# Mutating an antibody Fv against a lipoyl-binding domain

Our target was a lipoyl-binding domain-containing protein from the Terrabacteria group: MLYEVTMPKLGMTMEEGEIVEWHVQEGDYVREGDLVLTILTEKATVEIESPMSGRVVEIRVEAGEVVPIGEVVAVVDLDAPPPE

And here is the Fv we started from: VH: DVQLQESGPSLVKPSQTLSLTCSVTGDPITGVFWSWIRKFPGNRLEYMGYVSYSGSTYYNPSLKSRISITRDTSKNQYYLDLNSVTTEDTATYYCANSSFDYWGQGTLVTVSA VL: DIVLTQSPATLSVTPGNSVSLSCRASQSVSDNLHWYQQKSHESPRLLIKYTTYRESGIPSRFSGSGSGTDFTLSINSVETEDFGMYFCQQYGLRGTTFGGGTKLEIK

This is the structural model for those sequences.
Amino acid sequence: MLYEVTMPKLGMTMEEGEIVEWHVQEGDYVREGDLVLTILTEKATVEIESPMSGRVVEIRVEAGEVVPIGEVVAVVDLDAPPPE
Amino acid sequence: DVQLQESGPSLVKPSQTLSLTCSVTGDPITGVFWSWIRKFPGNRLEYMGYVSYSGSTYYNPSLKSRISITRDTSKNQYYLDLNSVTTEDTATYYCANSSFDYWGQGTLVTVSA
Amino acid sequence: DIVLTQSPATLSVTPGNSVSLSCRASQSVSDNLHWYQQKSHESPRLLIKYTTYRESGIPSRFSGSGSGTDFTLSINSVETEDFGMYFCQQYGLRGTTFGGGTKLEIK
């Protein structure tokens, strides 16, 4: 199962966010709770953790880009086995 | 189970558009991206691109603006259009899910005058 | 692009013997490497994903190993149904590439 990670809505008036930093790269395995990216909203920087375990198979948006809420920023393979 | 079947013309003339359909039947799978892959004479495989369940697309840069992958979710069909073909586009074309554990049977397309 | 070089191009084997097929990447792919079998007039069949994980229904005589740039598909005690083409793939949605293949044929 592939899961599309989107720019989250973190406030009632939020319409977009900036990718400040990716803490993972394509090919990395992430576990639930791992830090994945830092975003900037109008009011604050926010650290986003992975809600589930999987392998990052695609990062679609680079650091420094501003994207609207709901835009796909990454793809995770939830069926990928964890590394040993 | 999911079954994939490619359909379309087996012969296309140079400079025309190659258009193929992937028909998907069986139990629906959630979170699936649908890919097109082709195999050239001499057994070289090339990944062409995908369309996701949200409608997002990726195209192999080697195909540049010649490729379009679209969908009709009401028919559970996925489409490949490849413009301005040459004889070098002669290949067997496959559709597959993006985990590549389900493939169609493939359809040979020959580009010839 | 990441180039995958498979060797040998052709491997002749008597059924019952074991073989190893090589896939070398031009740069590290970590463990994001898959193996496929394709017999004549058939579609590719996924054998091994993420270097070592055998797909459901694949016989235990197939195994994968390696990391980084050097990968191996091993077939222990080759059976007559195993003859055909074998491809490696570096797996990524956006940058996925395939090796040129190894033909496994009867000696």

Everything I'll describe, structures and binding alike, was predicted by computer, and none of it was measured. H: and L: mark the antibody's heavy and light chains, and unprefixed residues belong to the target. Numbering runs sequentially along each chain.

Let's look at the site. Its strands offered hydrophobic L2, V57 and V75 among charged E4, R55, E58 and D77, with R60 and a proline-rich tail in the neighboring loops. At the start, H:F33 lay against L2, E4 and V75. H:S52, H:Y53 and H:S54 hydrogen-bonded to E4, and H:Y50 to E58 and R60. On the light side, L:D31 formed a salt bridge with R55, L:Y50 hydrogen-bonded to D77, and L:Y91 and L:L93 covered V57.

A script chose the mutations, building each mutant on the best design so far. I'll call that the working design, and it changes only when I say so.

## H:Y53W and L:L93I

After H:Y53W and L:L93I, the binder showed a large loss in predicted affinity relative to the starting design. H:Y53 had hydrogen-bonded to the E4 backbone, and L:L93 had nestled against L2, V57, E58 and V75. Tryptophan lacks the hydroxyl, and isoleucine branches closer to the backbone. Either might have spoiled the fit, but the mutant had no reliable pose to inspect.

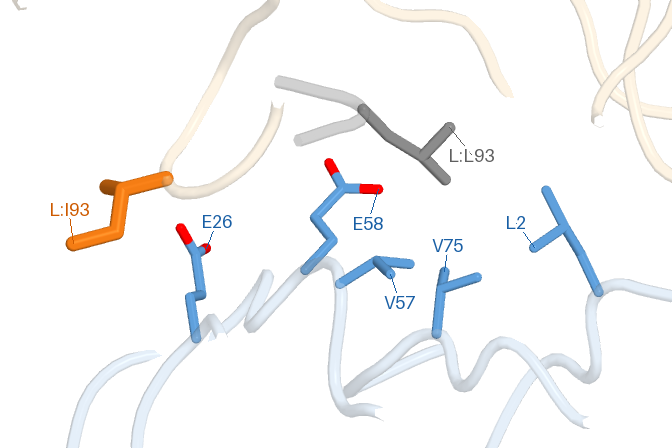
L:L93I laid onto the earlier pose near L2, V57, E58 and V75, with the old side chain gray, the new one orange and target residues blue. Only one of the repeated predictions is pictured each time, with dashes for its possible hydrogen bonds; the description keeps to bonds found in a majority of the models.

## H:G31N, H:V32D and H:S99T

What H:G31N, H:V32D and H:S99T did, basically, was boost predicted binding, and this mutant became the working design. Threonine, with its extra methyl, settled against L2, where serine had made no steady contact. But H:N31 lost glycine's backbone hydrogen bond to L2, H:D32 made no lasting contact, and L:L93 left L2 and V57 for E26. So the contacts explain the gain only partly.

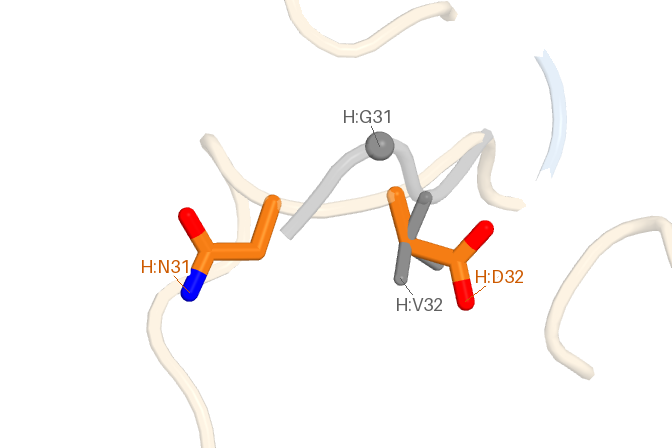
H:G31N and H:V32D, with the old binder laid onto the new pose and no target residue close enough to draw.

## H:P28S and L:L93P

The outcome of H:P28S and L:L93P for target engagement was a large predicted loss. Neither residue at H:28 held a contact. L:P93 still rested on E26, but leucine's backbone hydrogen bond to it was gone. Proline has no amide hydrogen and restricts the backbone, so I suspect it suited this loop poorly.

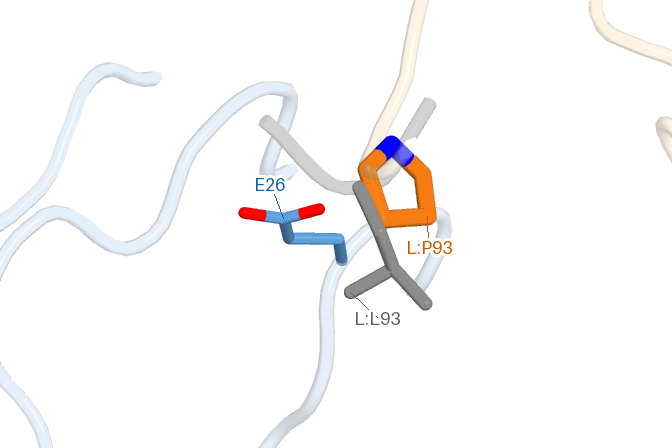
L:L93P beside E26.

## H:Y53A and L:L93P

Following H:Y53A and L:L93P, the target was predicted to be bound far worse than by the working design. Alanine gave up tyrosine's hold on E4, and proline left E26 and only grazed V57. H:D32 gained contacts with M1 and L2, and H:S54 a backbone hydrogen bond to E4, while the bonds from H:Y50 to E58 and H:T57 to R60 disappeared. Notice that proline at L:93 had now accompanied both this loss and the previous one.

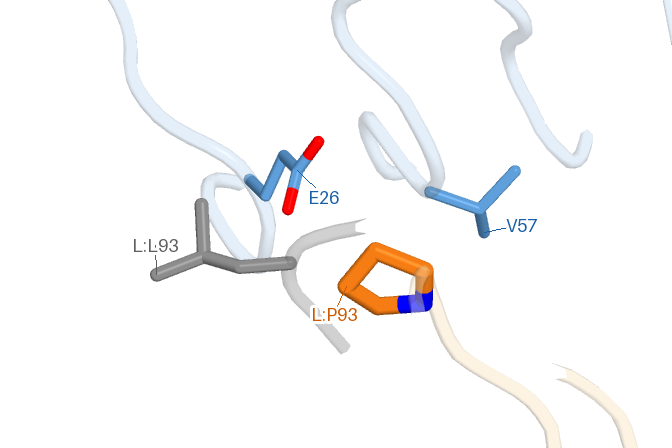
L:L93P with E26 and V57.

## H:S52K, L:N32D and L:Y50E

With H:S52K, L:N32D and L:Y50E set against the working design, the predicted advantage went heavily to the working design. No dependable pose emerged. H:S52 had hydrogen-bonded to E4, L:N32 had brushed G27 and R55, and L:Y50 had lain across R55, A80 and P81 while bonding to D77. Lysine may have been too long for the serine's place, and glutamate probably put a negative charge beside D77.

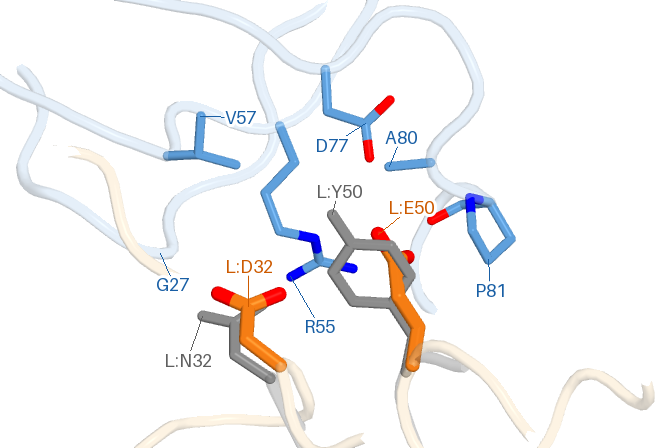
L:Y50E and L:N32D laid onto the earlier pose near G27, R55, D77, A80 and P81.

## H:S54M, H:S98T and L:R94Q

After H:S54M, H:S98T and L:R94Q, the binder showed a loss in predicted affinity. Methionine leaned on E4 and T6 but could not replace serine's hydrogen bond to E4, although H:S56 picked one up. H:T98 sat more firmly on L2, while L:Q94 lost arginine's faint contacts around E26 and R60. The added packing apparently did not repay the lost polar chemistry.

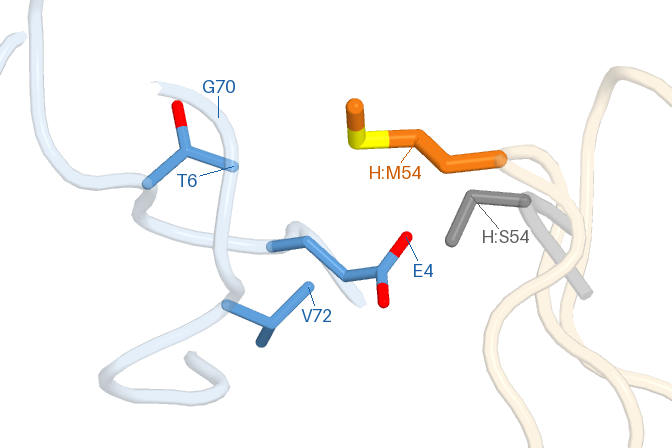
H:S54M near E4, T6 and V72.

## H:Y53S and H:S56Y

The effect of H:Y53S and H:S56Y was to reduce predicted binding. Both new side chains only skimmed E4. The old tyrosine's bond to the E4 backbone went, as did the bonds from H:S56 and H:T57 to R60. H:S54 gained a backbone bond to E4, but moving the ring along the loop seems to have loosened the grip on R60.

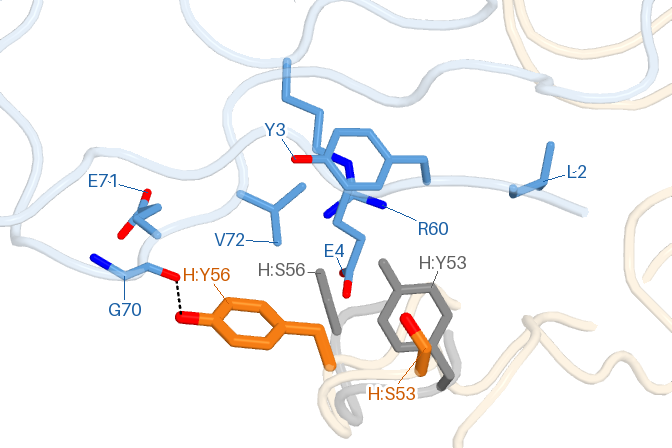
H:Y53S and H:S56Y near E4, R60 and V72.

## H:Y50F, L:D31L and L:K49T

The predicted outcome of H:Y50F, L:D31L and L:K49T was a steep loss, with no trustworthy pose. Phenylalanine removed the hydroxyl that had bonded to E58 and R60, and leucine removed the charge paired with R55. Framework residue L:K49 had only just reached D79. I'd suspect the lost polar anchors, though we can't separate them.

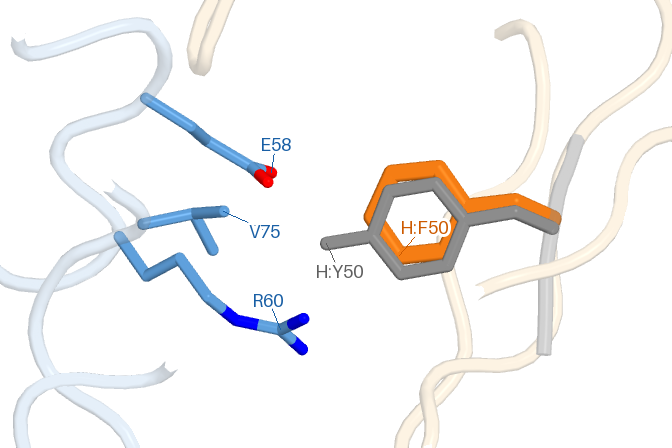
H:Y50F laid onto the earlier pose near E58, R60 and V75.

## H:F33S, L:Y53M and L:R94Q

Following H:F33S, L:Y53M and L:R94Q, predicted binding was far worse, and the complex could not be placed with confidence. Serine is too small to cover L2, E4 and V75 as phenylalanine had. Methionine replaced a tyrosine that had rested on P81 and bonded to the P82 backbone, and glutamine removed a loosely engaged charge. Losing the rings plausibly cost too much surface.

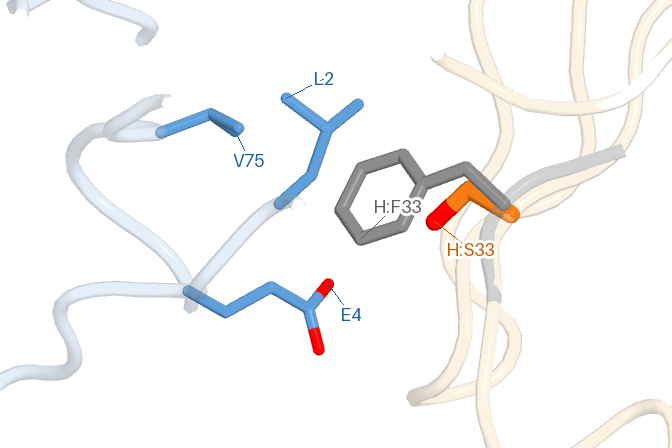
H:F33S laid onto the earlier pose near L2, E4 and V75.

## H:Y50F, H:Y53H and L:L93I

Comparing H:Y50F, H:Y53H and L:L93I with the working design, the prediction strongly favored the working design. These mutations removed the hydroxyl serving E58 and R60, shortened the ring on E4 and reshaped the residue on E26. Without a credible pose I can't apportion blame, but H:Y50F and L:L93I had each appeared in an earlier poorly placed mutant.

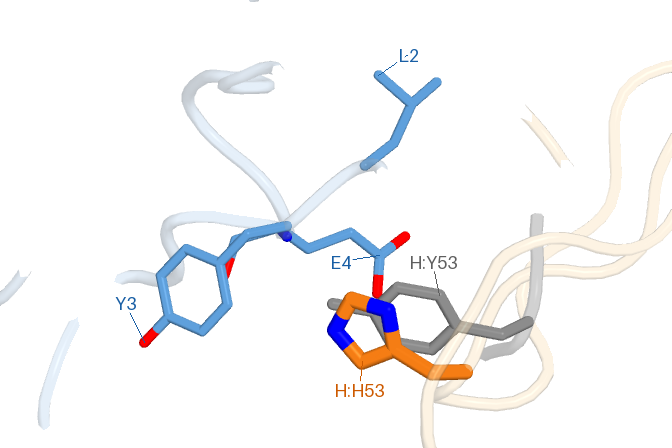
H:Y53H near L2, Y3 and E4.

## H:F33M, H:S56G and H:Y58G

After H:F33M, H:S56G and H:Y58G, predicted affinity fell. Methionine kept phenylalanine's contacts with L2 and E4 but missed V75. The glycines gave up a hydrogen bond to R60 and a light touch on E58, and may have loosened the loop. H:S98 engaged L2, but other bonds to E58, R60 and P82 vanished, and H:D101 came near the similarly charged D79.

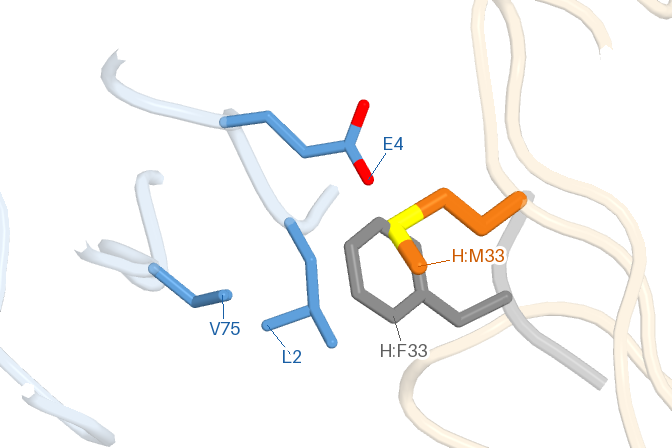
H:F33M with L2, E4 and V75.

## H:Y50F, L:Y50L and L:Y53T

What H:Y50F, L:Y50L and L:Y53T did was sharply reduce predicted binding, leaving the pose uncertain. The heavy-chain tyrosine had bonded to E58 and R60. The light-chain pair had bonded to D77 and the P82 backbone while lying against P81. Flat rings pack well on proline, and leucine and threonine were probably poor substitutes.

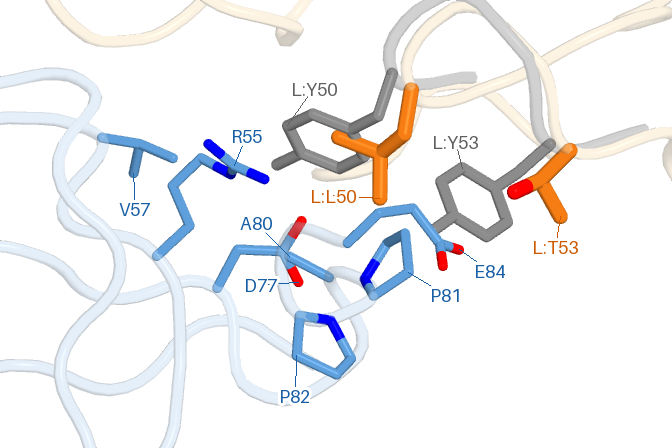
L:Y50L and L:Y53T laid onto the earlier pose near R55, D77, P81 and P82.

## H:Y53F and H:S56N

For target engagement, the outcome of H:Y53F and H:S56N was a large predicted loss, again without a convincing pose. These look conservative, don't they? Yet phenylalanine kept the bulk beside E4 without the hydroxyl, and asparagine lengthened the side chain that had bonded to R60. A ring with no polar tip may sit badly beside glutamate.

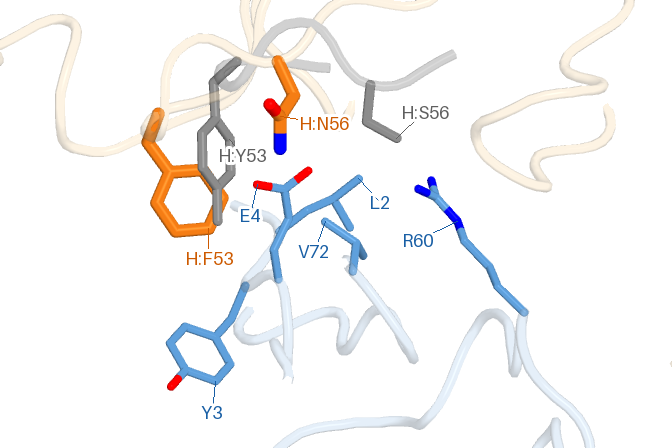
H:Y53F and H:S56N near E4, R60 and V72.

## H:Y53A and L:N32F

Following H:Y53A and L:N32F, the target was predicted to be bound far better, and this mutant became the working design. Asparagine had hardly reached G27 and R55, whereas phenylalanine lay against G27 and V57. Glycine has no side chain, which leaves room for a ring beside the hydrophobic valine.

Alanine only grazed E4, surrendering tyrosine's hydrogen bond. H:D32 now touched M1 and bonded to the L2 backbone, and H:S54 added a backbone bond to E4. Meanwhile, H:Y50 lost its bond to E58, H:T57 its bond to R60, and L:Y50 its contact with P81. We saw much of this when H:Y53A came with L:L93P, so alanine probably drove the rearrangement, while the outcome depended on its partner.

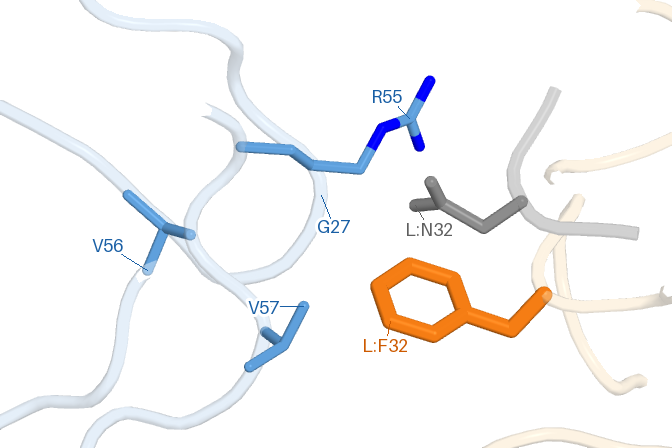
L:N32F with G27, R55, V56 and V57.

## H:D101E, L:Y91A and L:L93P

Between H:D101E, L:Y91A and L:L93P and the new working design, the predicted advantage lay firmly with the working design. There, L:L93 was back on L2, V57, E58 and V75, and proline kept only E58. Alanine lost tyrosine's contact with V57, and L:R94 lost its salt bridge to E58. The longer glutamate approached D77 as well as D79, probably adding repulsion to the loss of hydrophobic cover.

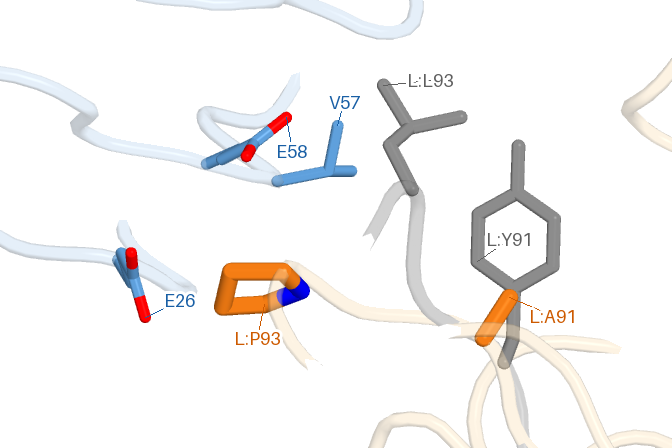
L:L93P and L:Y91A near E26, V57 and E58, with the old binder laid onto the new pose.

## H:S54T, L:Y50F and L:R94Y

After H:S54T, L:Y50F and L:R94Y, the binder showed a large loss in predicted affinity. Threonine preserved serine's bonds to E4. Phenylalanine stayed on R55 and A80 but lost the hydrogen bond to D77, though L:Y91 gained one. L:K49 traded its D77 salt bridge for a bond to the D79 backbone, and L:L93 left L2. L:Y94 still touched E58, without arginine's salt bridges to E26 and E58 or its bond to the I59 backbone. Lost charge pairing seems a likely cause.

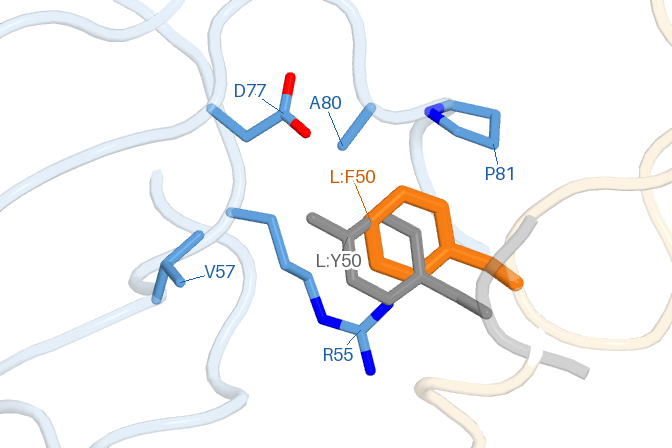
L:Y50F near R55, D77, A80 and P81.

## H:D32V, H:T99G and L:F32N

The effect of H:D32V, H:T99G and L:F32N was to cut predicted binding severely, and no reliable pose remained. Valine removed the aspartate that had engaged M1 and L2, glycine removed the side chain on L2, and asparagine replaced the ring on G27 and V57. That supports these positions as a group, without ranking them.

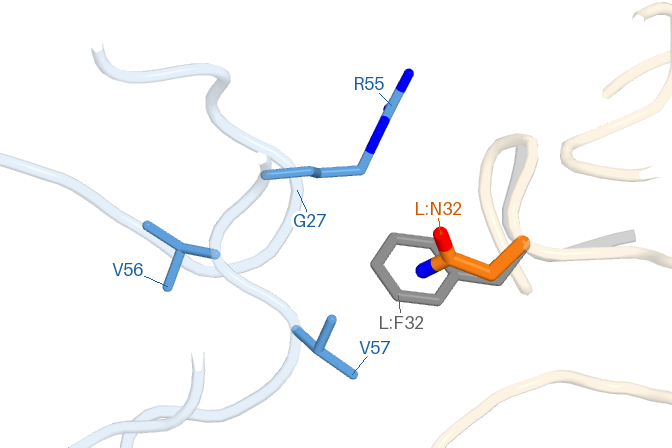
L:F32N near G27, R55, V56 and V57.

## What this target wants

The best design overall carried H:G31N, H:V32D, H:Y53A, H:S99T and L:N32F. It had a confidently modelled interface and was predicted to bind far better than the start.

Here is its sequence: VH: DVQLQESGPSLVKPSQTLSLTCSVTGDPITNDFWSWIRKFPGNRLEYMGYVSASGSTYYNPSLKSRISITRDTSKNQYYLDLNSVTTEDTATYYCANSTFDYWGQGTLVTVSA VL: DIVLTQSPATLSVTPGNSVSLSCRASQSVSDFLHWYQQKSHESPRLLIKYTTYRESGIPSRFSGSGSGTDFTLSINSVETEDFGMYFCQQYGLRGTTFGGGTKLEIK

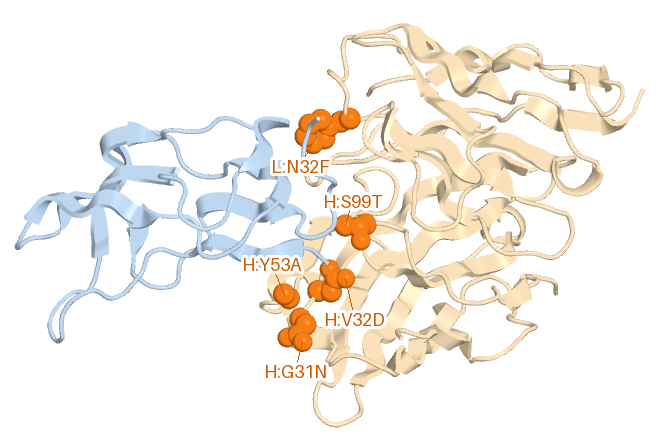
The whole final complex, with the target pale blue, the binder pale orange and side chains that differ from the start as orange spheres.

So what should you take home? Mutations always came in groups, so each preference is an inference. The predictions favored hydrophobic cover for L2, V57 and V75: aromatic rings at H:33, L:32 and L:91, leucine at L:93 and threonine at H:99.

Around that, they favored matched polar partners: small hydroxyl side chains at H:52 and H:54 for E4, aspartate at H:32 for the L2 backbone, aspartate at L:31 for R55, lysine at L:49 for D77, and arginine at L:94 for E26 and E58. Tyrosines at H:50, L:50 and L:53 served R60, D77 and P81, respectively. Alanine at H:53 was favored when paired with phenylalanine at L:32.

And the predictions argued against proline or isoleucine at L:93, stripping the hydroxyl from H:Y50 or L:Y50, giving up the ring at H:33, and bringing more negative charge toward D77 and D79.